The target was a bacterial cupin type-2 domain-containing protein, or possibly one domain of it. The site spanned several strands and neighboring loops, mixing hydrophobic side chains with charged and polar ones.

Target sequence: MEIIKMDQLKGTERWEGITVKKILKNEDTQVMNLVLQPGDKVPEHSVPVNVFFYIVEGKGTLRIGDEKKVVEAKDIIPCTPNTKMSLQADQGEKFVVLNIKTPSL

Starting binder, a nanobody (VHH): QVQLQESGGGVVGPGGSLRLACAFSGRTFDDYLIAWFRQTPGEERDFVAAINWKGNRASYGDFVEGRFTITRDNAKNTVNLQMNFLKPEDTADYYCAAVDVDFGLYFYDYWGQGTQVTVSS

Predicted complex (target, then binder):
Amino acid sequence: MEIIKMDQLKGTERWEGITVKKILKNEDTQVMNLVLQPGDKVPEHSVPVNVFFYIVEGKGTLRIGDEKKVVEAKDIIPCTPNTKMSLQADQGEKFVVLNIKTPSL
Amino acid sequence: QVQLQESGGGVVGPGGSLRLACAFSGRTFDDYLIAWFRQTPGEERDFVAAINWKGNRASYGDFVEGRFTITRDNAKNTVNLQMNFLKPEDTADYYCAAVDVDFGLYFYDYWGQGTQVTVSS
């Protein structure tokens, strides 16, 4: 049984201070952990596969298509293929999410 | 520096065929998913097709309806879009785009200049 300890992964810095950690990737599933500092934003993007987000910690705003909503820890937010998405951490605390793609890219 | 260059656009009659090509250079091609988008003036880009890094999994926009086929040649660093049974509504600028598959976030950071496809009677 493999156990992946997210806090032990170094990650790579993107978009001026956002840490991106590769958690898991196989042909069927791709999981990334995003660690945003207060106010950080992941730019608008889309992918040709199903995505969902799981909010691990903190509070932020997700845009899915034309809809924006505030989300918080334990929320799950699906995004259908080719739908635009972006996310931004609230001011005041870190915003930690998982991004899950099925299948992988 | 990733560079993408489209070719193969042109003018055809309804029901005709065109083959678009996307040439990739500047980085390791196998690290990238390649997609095609199209755009008409005043509208947002529409997803046409995508092909994974291995070339064994493709996806298509709903409007394609089985008429287009995306293929990938990793030895030649190219992606092709075979477009059959073209309709006037397929008239658009066609762009290829690339995203690094290793980050799992999908943002099309690299775009070609586009190639025009015109379907007219």
């Amino acid at each position: 049984m493999e156990i992946i300890k997210m806090d032990q992964l170094k990650g790579t810095e993107r978009w001026e201070g956002i840490t991106v950690k590769k958690i898991l990737k196989n042909e069927d599933t791709q999981v990334m952990n995003l660690v945003l500092q207060p106010g950080d934003k992941v730019p608008e993007h889309s992918v040709p596969v199903n995505v969902f987000f799981y909010i691990v910690e903190g509070k932020g705003t997700l845009r899915i298509g034309d809809e924006k909503k505030v989300v918080e820890a334990k929320d799950i937010i699906p995004c259908t293929p080719n739908t635009k998405m972006s996310l931004q951490a609230d001011q005041g605390e870190k915003f930690v999410v998982l991004n899950i793609k099925t299948p992988s890219l | 520096q990733v560079q993408l260059q489209e070719s193969g656009g042109g003018v055809v009659g309804p029901g005709g065929s065109l083959r678009l090509a996307c040439a990739f250079s500047g980085r390791t091609f196998d690290d990238y998913l390649i997609a095609w988008f199209r755009q008409t003036p005043g509208e947002e880009r529409d997803f046409v097709a995508a092909i994974n890094w291995k070339g064994n999994r493709a996806s298509y926009g709903d409007f394609v309806e089985g008429r287009f086929t995306i293929t990938r040649d990793n030895a030649k660093n190219t992606v092709n879009l075979q477009m059959n049974f073209l309709k006037p509504e397929d008239t658009a600028d066609y762009y290829c785009a690339a995203v690094d598959v290793d980050f799992g976030l999908y943002f099309y950071d690299y775009w070609g200049q586009g190639t025009q496809v015109t379907v007219s009677s």

All structures and outcomes described here were computed, not measured. Residues were numbered sequentially along each chain, without an antibody scheme. Each trial made substitutions in the parent, meaning the best binder up to that point.

In trial 1, D102W+G104D in CDR3 was predicted to be neutral for binding the target. The pair added a large aromatic side chain and moved a negative charge along the loop. Neither the starting binder nor the variant could be placed reliably on the target, so there were no contacts to interpret, and the starting binder remained the parent.

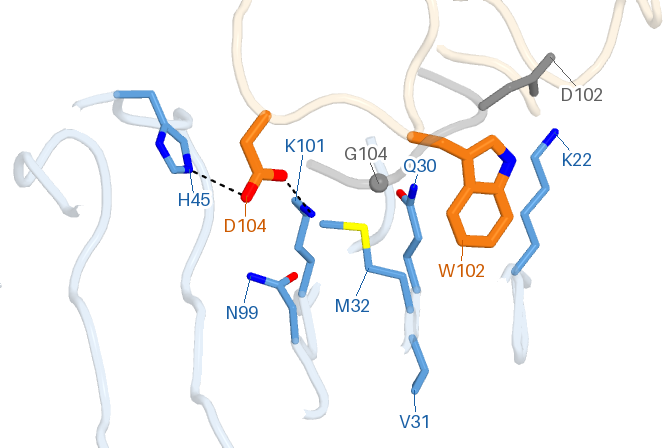
D102W+G104D is shown with old side chains in gray, new ones in orange, and target residues including K22, Q30, M32 and H45 in blue. Throughout, dashed lines are the polar contacts of just the one model drawn; the text goes by what most predictions agree on, which may be fewer bonds.

With Y106W in CDR3, the trial 2 binder was predicted to match the parent. Whereas the parent's placement was uncertain, W106 settled among target L34, V42, H45, V47, F53, M85, L87 and N99. These largely hydrophobic surroundings would suit an indole ring, so the contacts did not explain the lack of gain. The substitution was not kept.

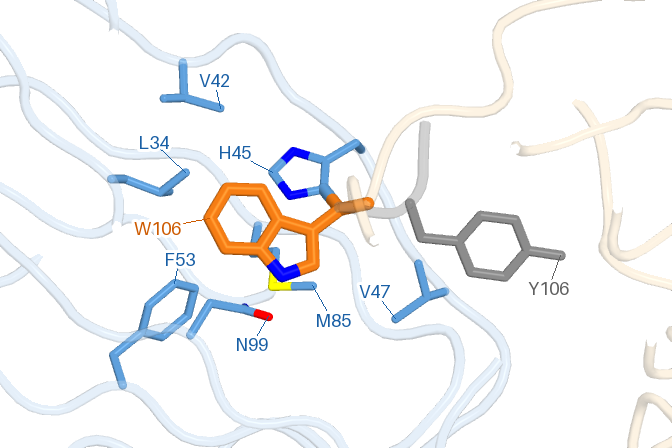
Y106W is shown with target L34, V42, H45, V47, F53, M85 and N99.

Predicted binding after Y106F+F107G, in trial 3, was far better than that of the parent. The previously unplaced CDR3 took up a defined position, with F106 against target W15 and V42, and G107 grazing target H45, S46 and V47. Losing the hydroxyl may have suited position 106 to this nonpolar patch, while glycine may have given the loop room to approach. Neither effect was isolated. This variant became the parent.

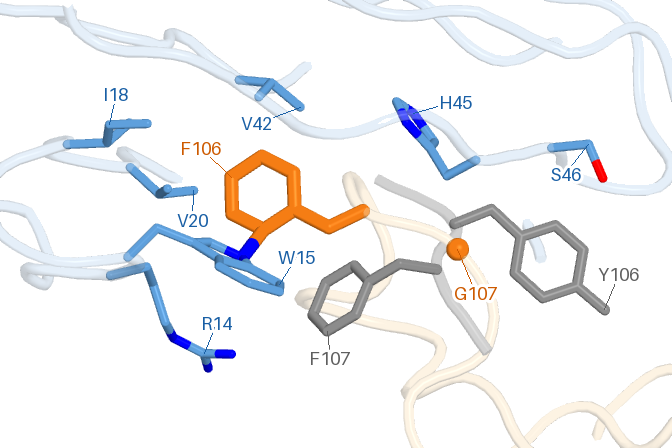
Y106F+F107G is shown near target W15, V42, H45 and S46, with the earlier binder laid onto the new pose.

In trial 4, A50V+F103Q+F106I was a large predicted loss. In the parent, A50 in CDR2 lay against target P48, F103 in CDR3 against target R14 and K22, and F106 against target W15 and V42. The variant had no dependable position on the target. Removing the aromatic rings plausibly weakened the anchoring of CDR3, although crowding by V50 could also have contributed. The parent was retained.

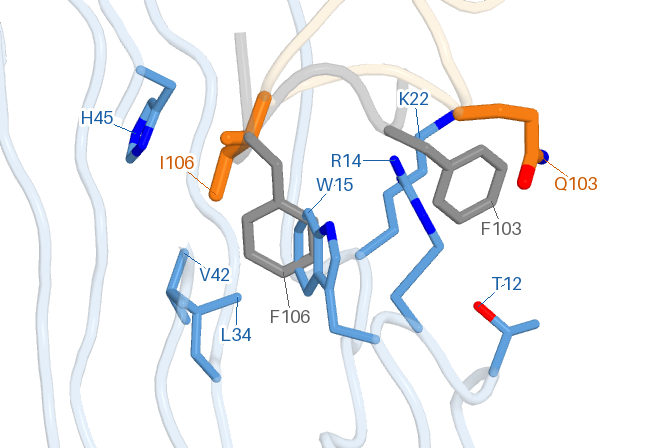
F103Q and F106I are shown with target residues including R14, W15, K22 and V42.

With L33V+S59A+F103K in place, the trial 5 binder was modelled as roughly equal to the parent, in a shifted pose. In CDR1, L33 had rested on target P48 and L105, whereas V33 only brushed the latter. In CDR2, A59 sat more closely against target P48 than serine had. K103 lost the contact with target K22 but stayed against target R14 and formed a backbone hydrogen bond to it.

Elsewhere, binder N52 and W53 gained packing against target L105 and K25, respectively, and binder N56 hydrogen-bonded to target E27. Binder F47, A50 and V101 lost their respective packing against target N82, P48 and L105. The gains and losses apparently cancelled, and the parent stayed.

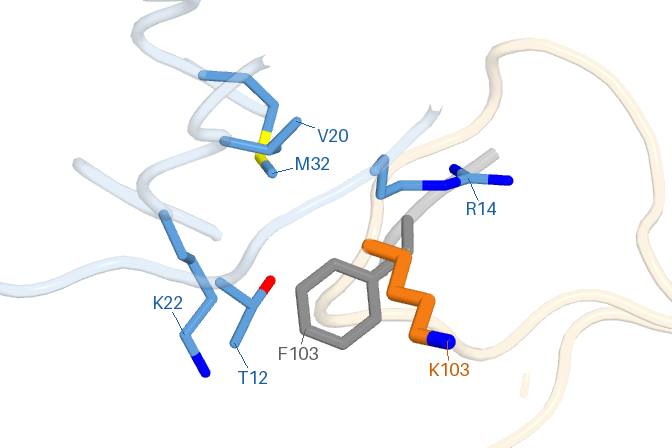
F103K is shown with target T12, R14, V20, K22 and M32.

Computed binding after L33I+D100Y, in trial 6, was far worse than that of the parent. Binder L33 had contacted target P48 and L105, and D100 in CDR3 had just reached the same leucine. The variant could not be positioned with confidence. A beta-branched side chain at 33 or a bulky ring at 100 may have fitted poorly there, but the cause was unresolved. Both were discarded.

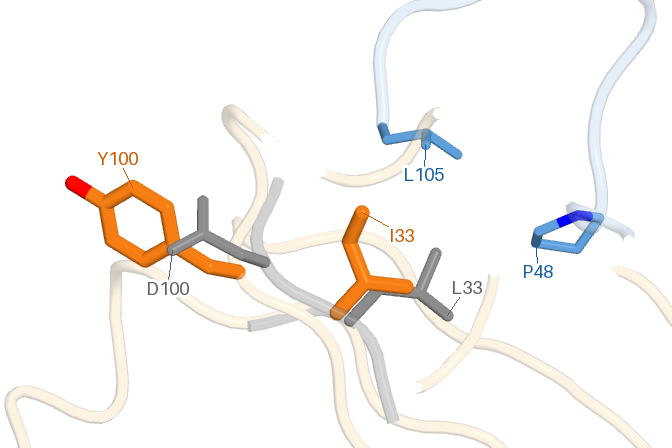
L33I+D100Y is shown with target P48 and L105.

In trial 7, F103Y was neutral for predicted binding. Tyrosine preserved the ring's contacts with target R14 and K22, added packing against target V20 and M32, and hydrogen-bonded to target T12. The site thus seemed to accommodate a hydroxyl, but the extra contacts brought no clear advantage, and the parent was unchanged.

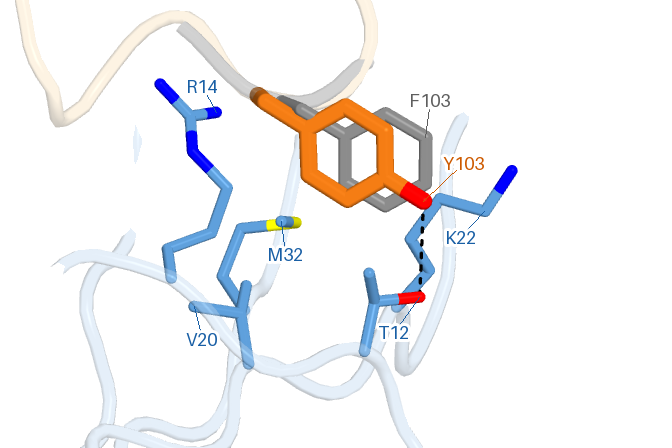
F103Y is shown with target T12, R14, V20, K22 and M32.

With D30T+F103Y+L105V in place, the trial 8 binder was predicted to outbind the parent. Position 30 in CDR1 made no lasting target contact before or after. Y103 added target V20 to the ring's contacts with R14 and K22. In CDR3, V105 gave up the leucine's contact with target V20 but kept its packing against target M32, L34 and N99 and its backbone hydrogen bond to target H45. Because F103Y alone had been neutral, a better fit of the smaller valine was a plausible, though not isolated, explanation. All three substitutions were carried forward.

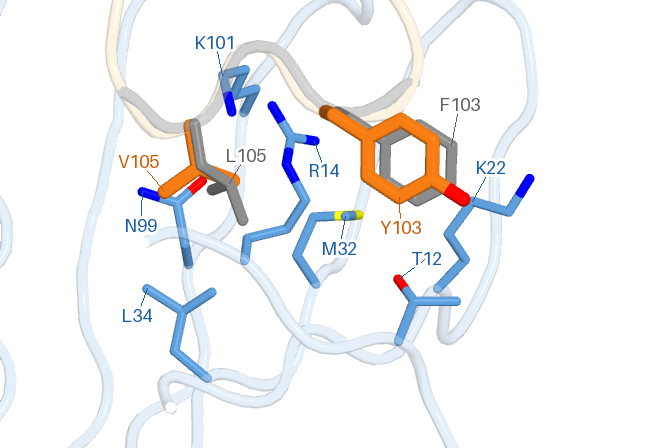
F103Y and L105V are shown with target residues including R14, K22, M32, L34 and N99.

Expected binding after F106Y, in trial 9, was on par with that of the new parent. F106 had lain against target W15, V20 and V42, and tyrosine kept the first two while exchanging V42 for R14. The hydroxyl appeared to be tolerated without benefit, so phenylalanine was retained.

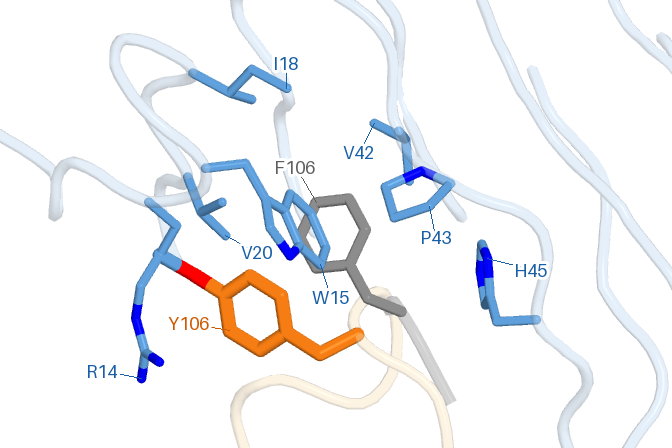
F106Y is shown with target residues including R14, W15, V20 and V42.

In trial 10, V99L in CDR3 was a predicted gain for binding. Valine had scarcely reached target L105, whereas leucine packed against both target V47 and L105. The longer side chain probably filled a hydrophobic gap between these loop residues. As the only substitution, it could be credited with the improvement, and this variant became the parent.

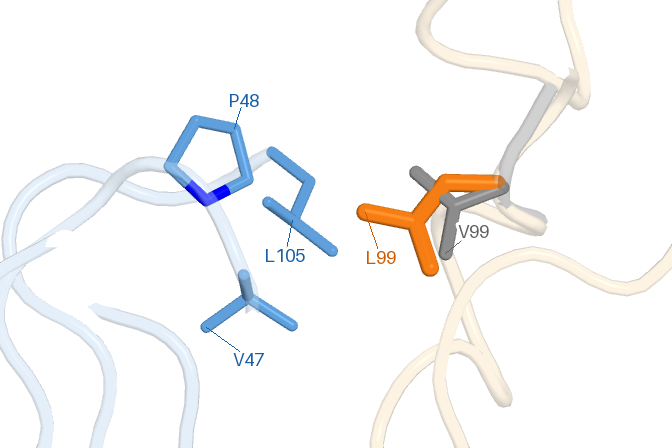
V99L is shown with target V47, P48 and L105.

With K54N+D102G+G107A in place, the trial 11 binder fell far below the parent in predicted binding. K54 in CDR2 had formed a salt bridge with target E27, while N54 made no stable contact. D102 had packed against target K22 and paired with the charges of target K22 and K25, but glycine only skimmed target K25, Q30 and M32. A107, like the glycine before it, barely met target H45.

Binder F106 gained contacts with target L34 and H45, Y103 left target R14 and V20, and V105 lost its backbone hydrogen bond. Lost charge pairing and a rearranged CDR3 were both plausible causes, and the variant was dropped.

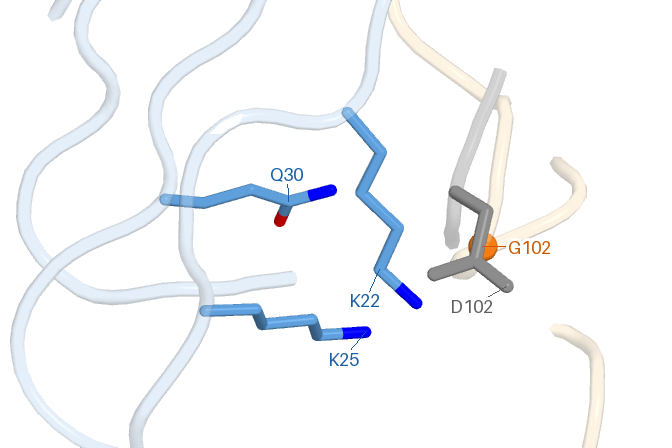
D102G is shown with target K22, K25 and Q30.

Modelled binding after V105G+F106Y+Y108P, in trial 12, was far weaker than that of the parent. G105 lost valine's packing and backbone hydrogen bond, leaving only glancing contacts. F106 had by then spanned target R14, W15, I18, V20 and V42, whereas Y106 lay against target W15, L34 and H45. P108 lost tyrosine's faint contact with target S46 and P48. Binder L99 also left target V47 and L105, and Y103 left target R14. Since F106Y had been neutral in an earlier parent, glycine and proline were the likelier sources of disruption. None was kept.

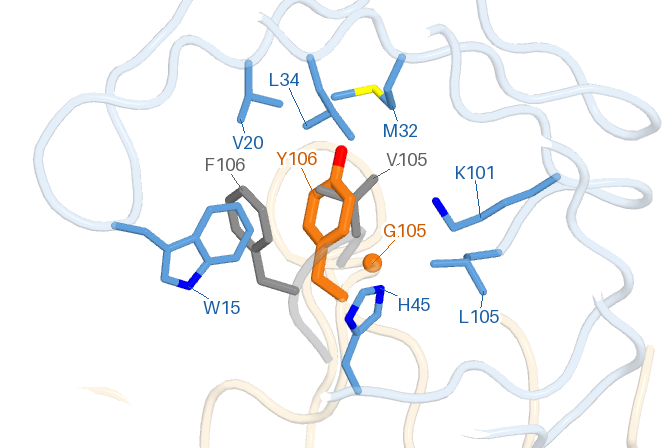
V105G and F106Y are shown with target residues including W15, M32, L34 and H45.

In trial 13, V101L in CDR3 caused a large loss of predicted binding. V101 had made backbone hydrogen bonds to target K25 and Q30 while resting against target L105. Leucine kept the packing and the bond to Q30, but lost the bond to K25. The longer side chain may have displaced the backbone, suggesting that shape mattered here as well as hydrophobicity. Valine was retained.

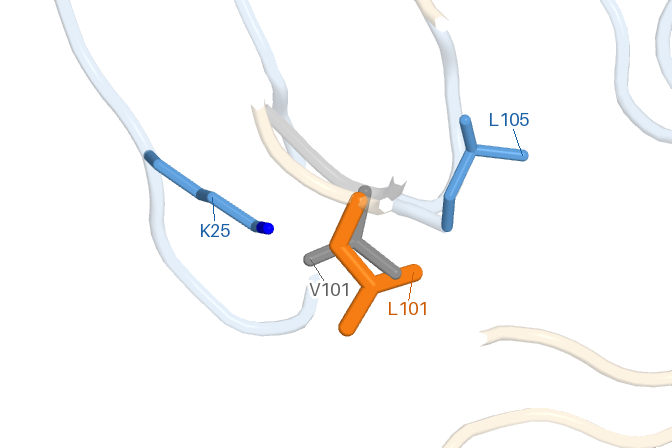
V101L is shown with target K25 and L105.

With A50Y+L99S+V101T in place, the trial 14 binder was predicted to underperform the parent by a wide margin. Y50 contacted target P48 as alanine had, but binder L33 lost its hold on that proline. S99 gave up leucine's packing against target V47 and L105. T101 preserved valine's contacts and added a hydrogen bond to target K25. A cost from lost packing at position 99 would agree with trial 10, although the bulk of Y50 or the polarity of T101 could also have mattered. The parent stayed.

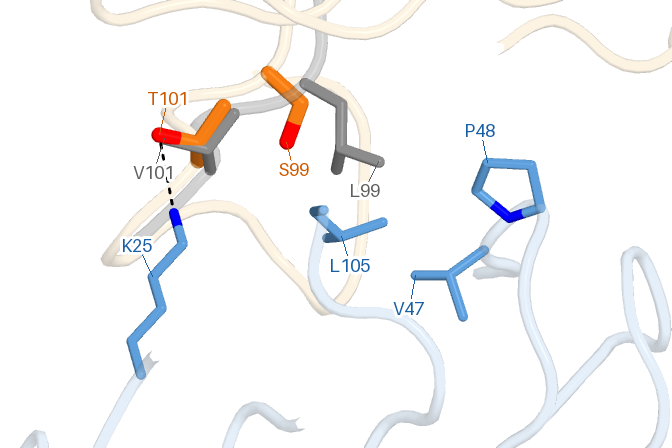
L99S and V101T are shown with target K25, V47, P48 and L105.

Predicted binding after R57S+G107Y, in trial 15, was far worse than that of the parent. R57 in CDR2 had lain against target P103 and hydrogen-bonded to the backbone of target S104, and serine did neither. Y107 reached target W15 and P43, where glycine had only grazed target H45 and S46. Binder F106 gained target L34, H45 and N99, but L99 lost target V47, and Y103 lost target R14 and V20. A similar rearrangement had accompanied G107A, hinting that a side chain at 107 displaced CDR3, though neither trial isolated this. The variant was discarded.

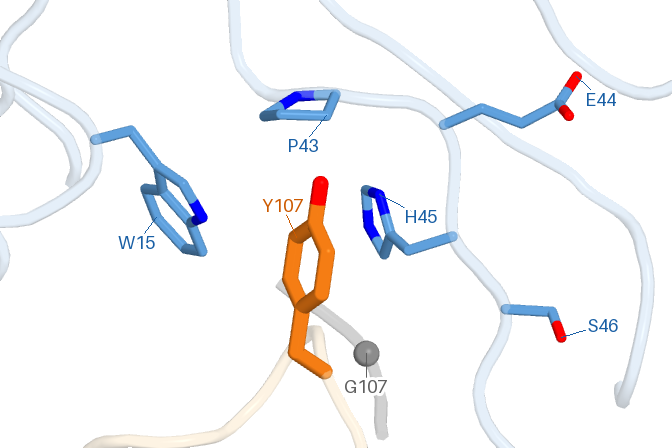
G107Y is shown with target W15, P43, E44, H45 and S46.

In trial 16, N52K+F106Y was a large predicted loss. N52 in CDR2 had lightly touched target L105, and lysine instead hydrogen-bonded to the backbone of target S104. Y106 kept target R14, W15 and V42 but lost I18 and V20. Binder L33 also left target L105, and Y103 left target R14. Given the earlier tolerance of F106Y, the long lysine may have disturbed nearby packing, alone or together with the tyrosine. The parent was retained.

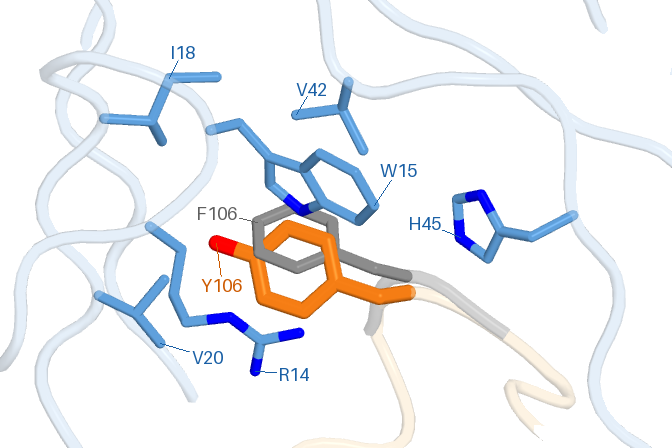
F106Y is shown with target R14, W15, I18, V20, V42 and H45.

The best design overall came from trial 10 and carried D30T+V99L+F103Y+L105V+Y106F+F107G. Its predicted binding was far better than that of the starting binder, and its interface was modelled with confidence.

Final sequence: QVQLQESGGGVVGPGGSLRLACAFSGRTFTDYLIAWFRQTPGEERDFVAAINWKGNRASYGDFVEGRFTITRDNAKNTVNLQMNFLKPEDTADYYCAALDVDYGVFGYDYWGQGTQVTVSS

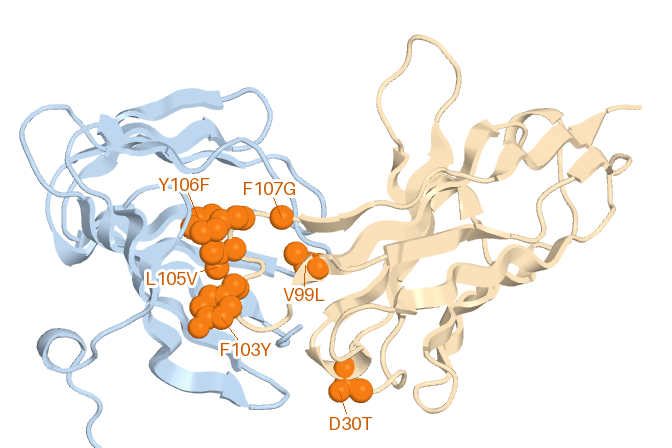
The final complex is shown with the target in pale blue, the binder in pale orange, and side chains that differ from the start as orange spheres.

Overall, the predictions favored an interface carried mainly by CDR3. An aromatic ring at binder position 103 lay along target R14, V20 and K22, and another at 106 covered the patch around target W15, with phenylalanine and tyrosine about equal when exchanged singly. Aliphatic size depended on position: leucine at 99 reached target V47 and L105, valine at 101 allowed backbone bonds to target K25 and Q30, and valine at 105 fitted against target M32, L34 and N99. Around this core, binder D102 paired with target K22 and K25, K54 with target E27, and framework E44, never varied, with target K84. Binder L33, F47 and A50 gathered around target P48, while R57 held target P103 and S104.

The predictions most directly disfavored leucine at binder position 101. On the weaker evidence of combined substitutions, they also favored keeping glycine at 107, and avoiding loss of the aromatic rings, loss of the charges at 54, 57 and 102, serine at 99, glycine at 105, proline at 108, and larger side chains at 50, 52 and 100.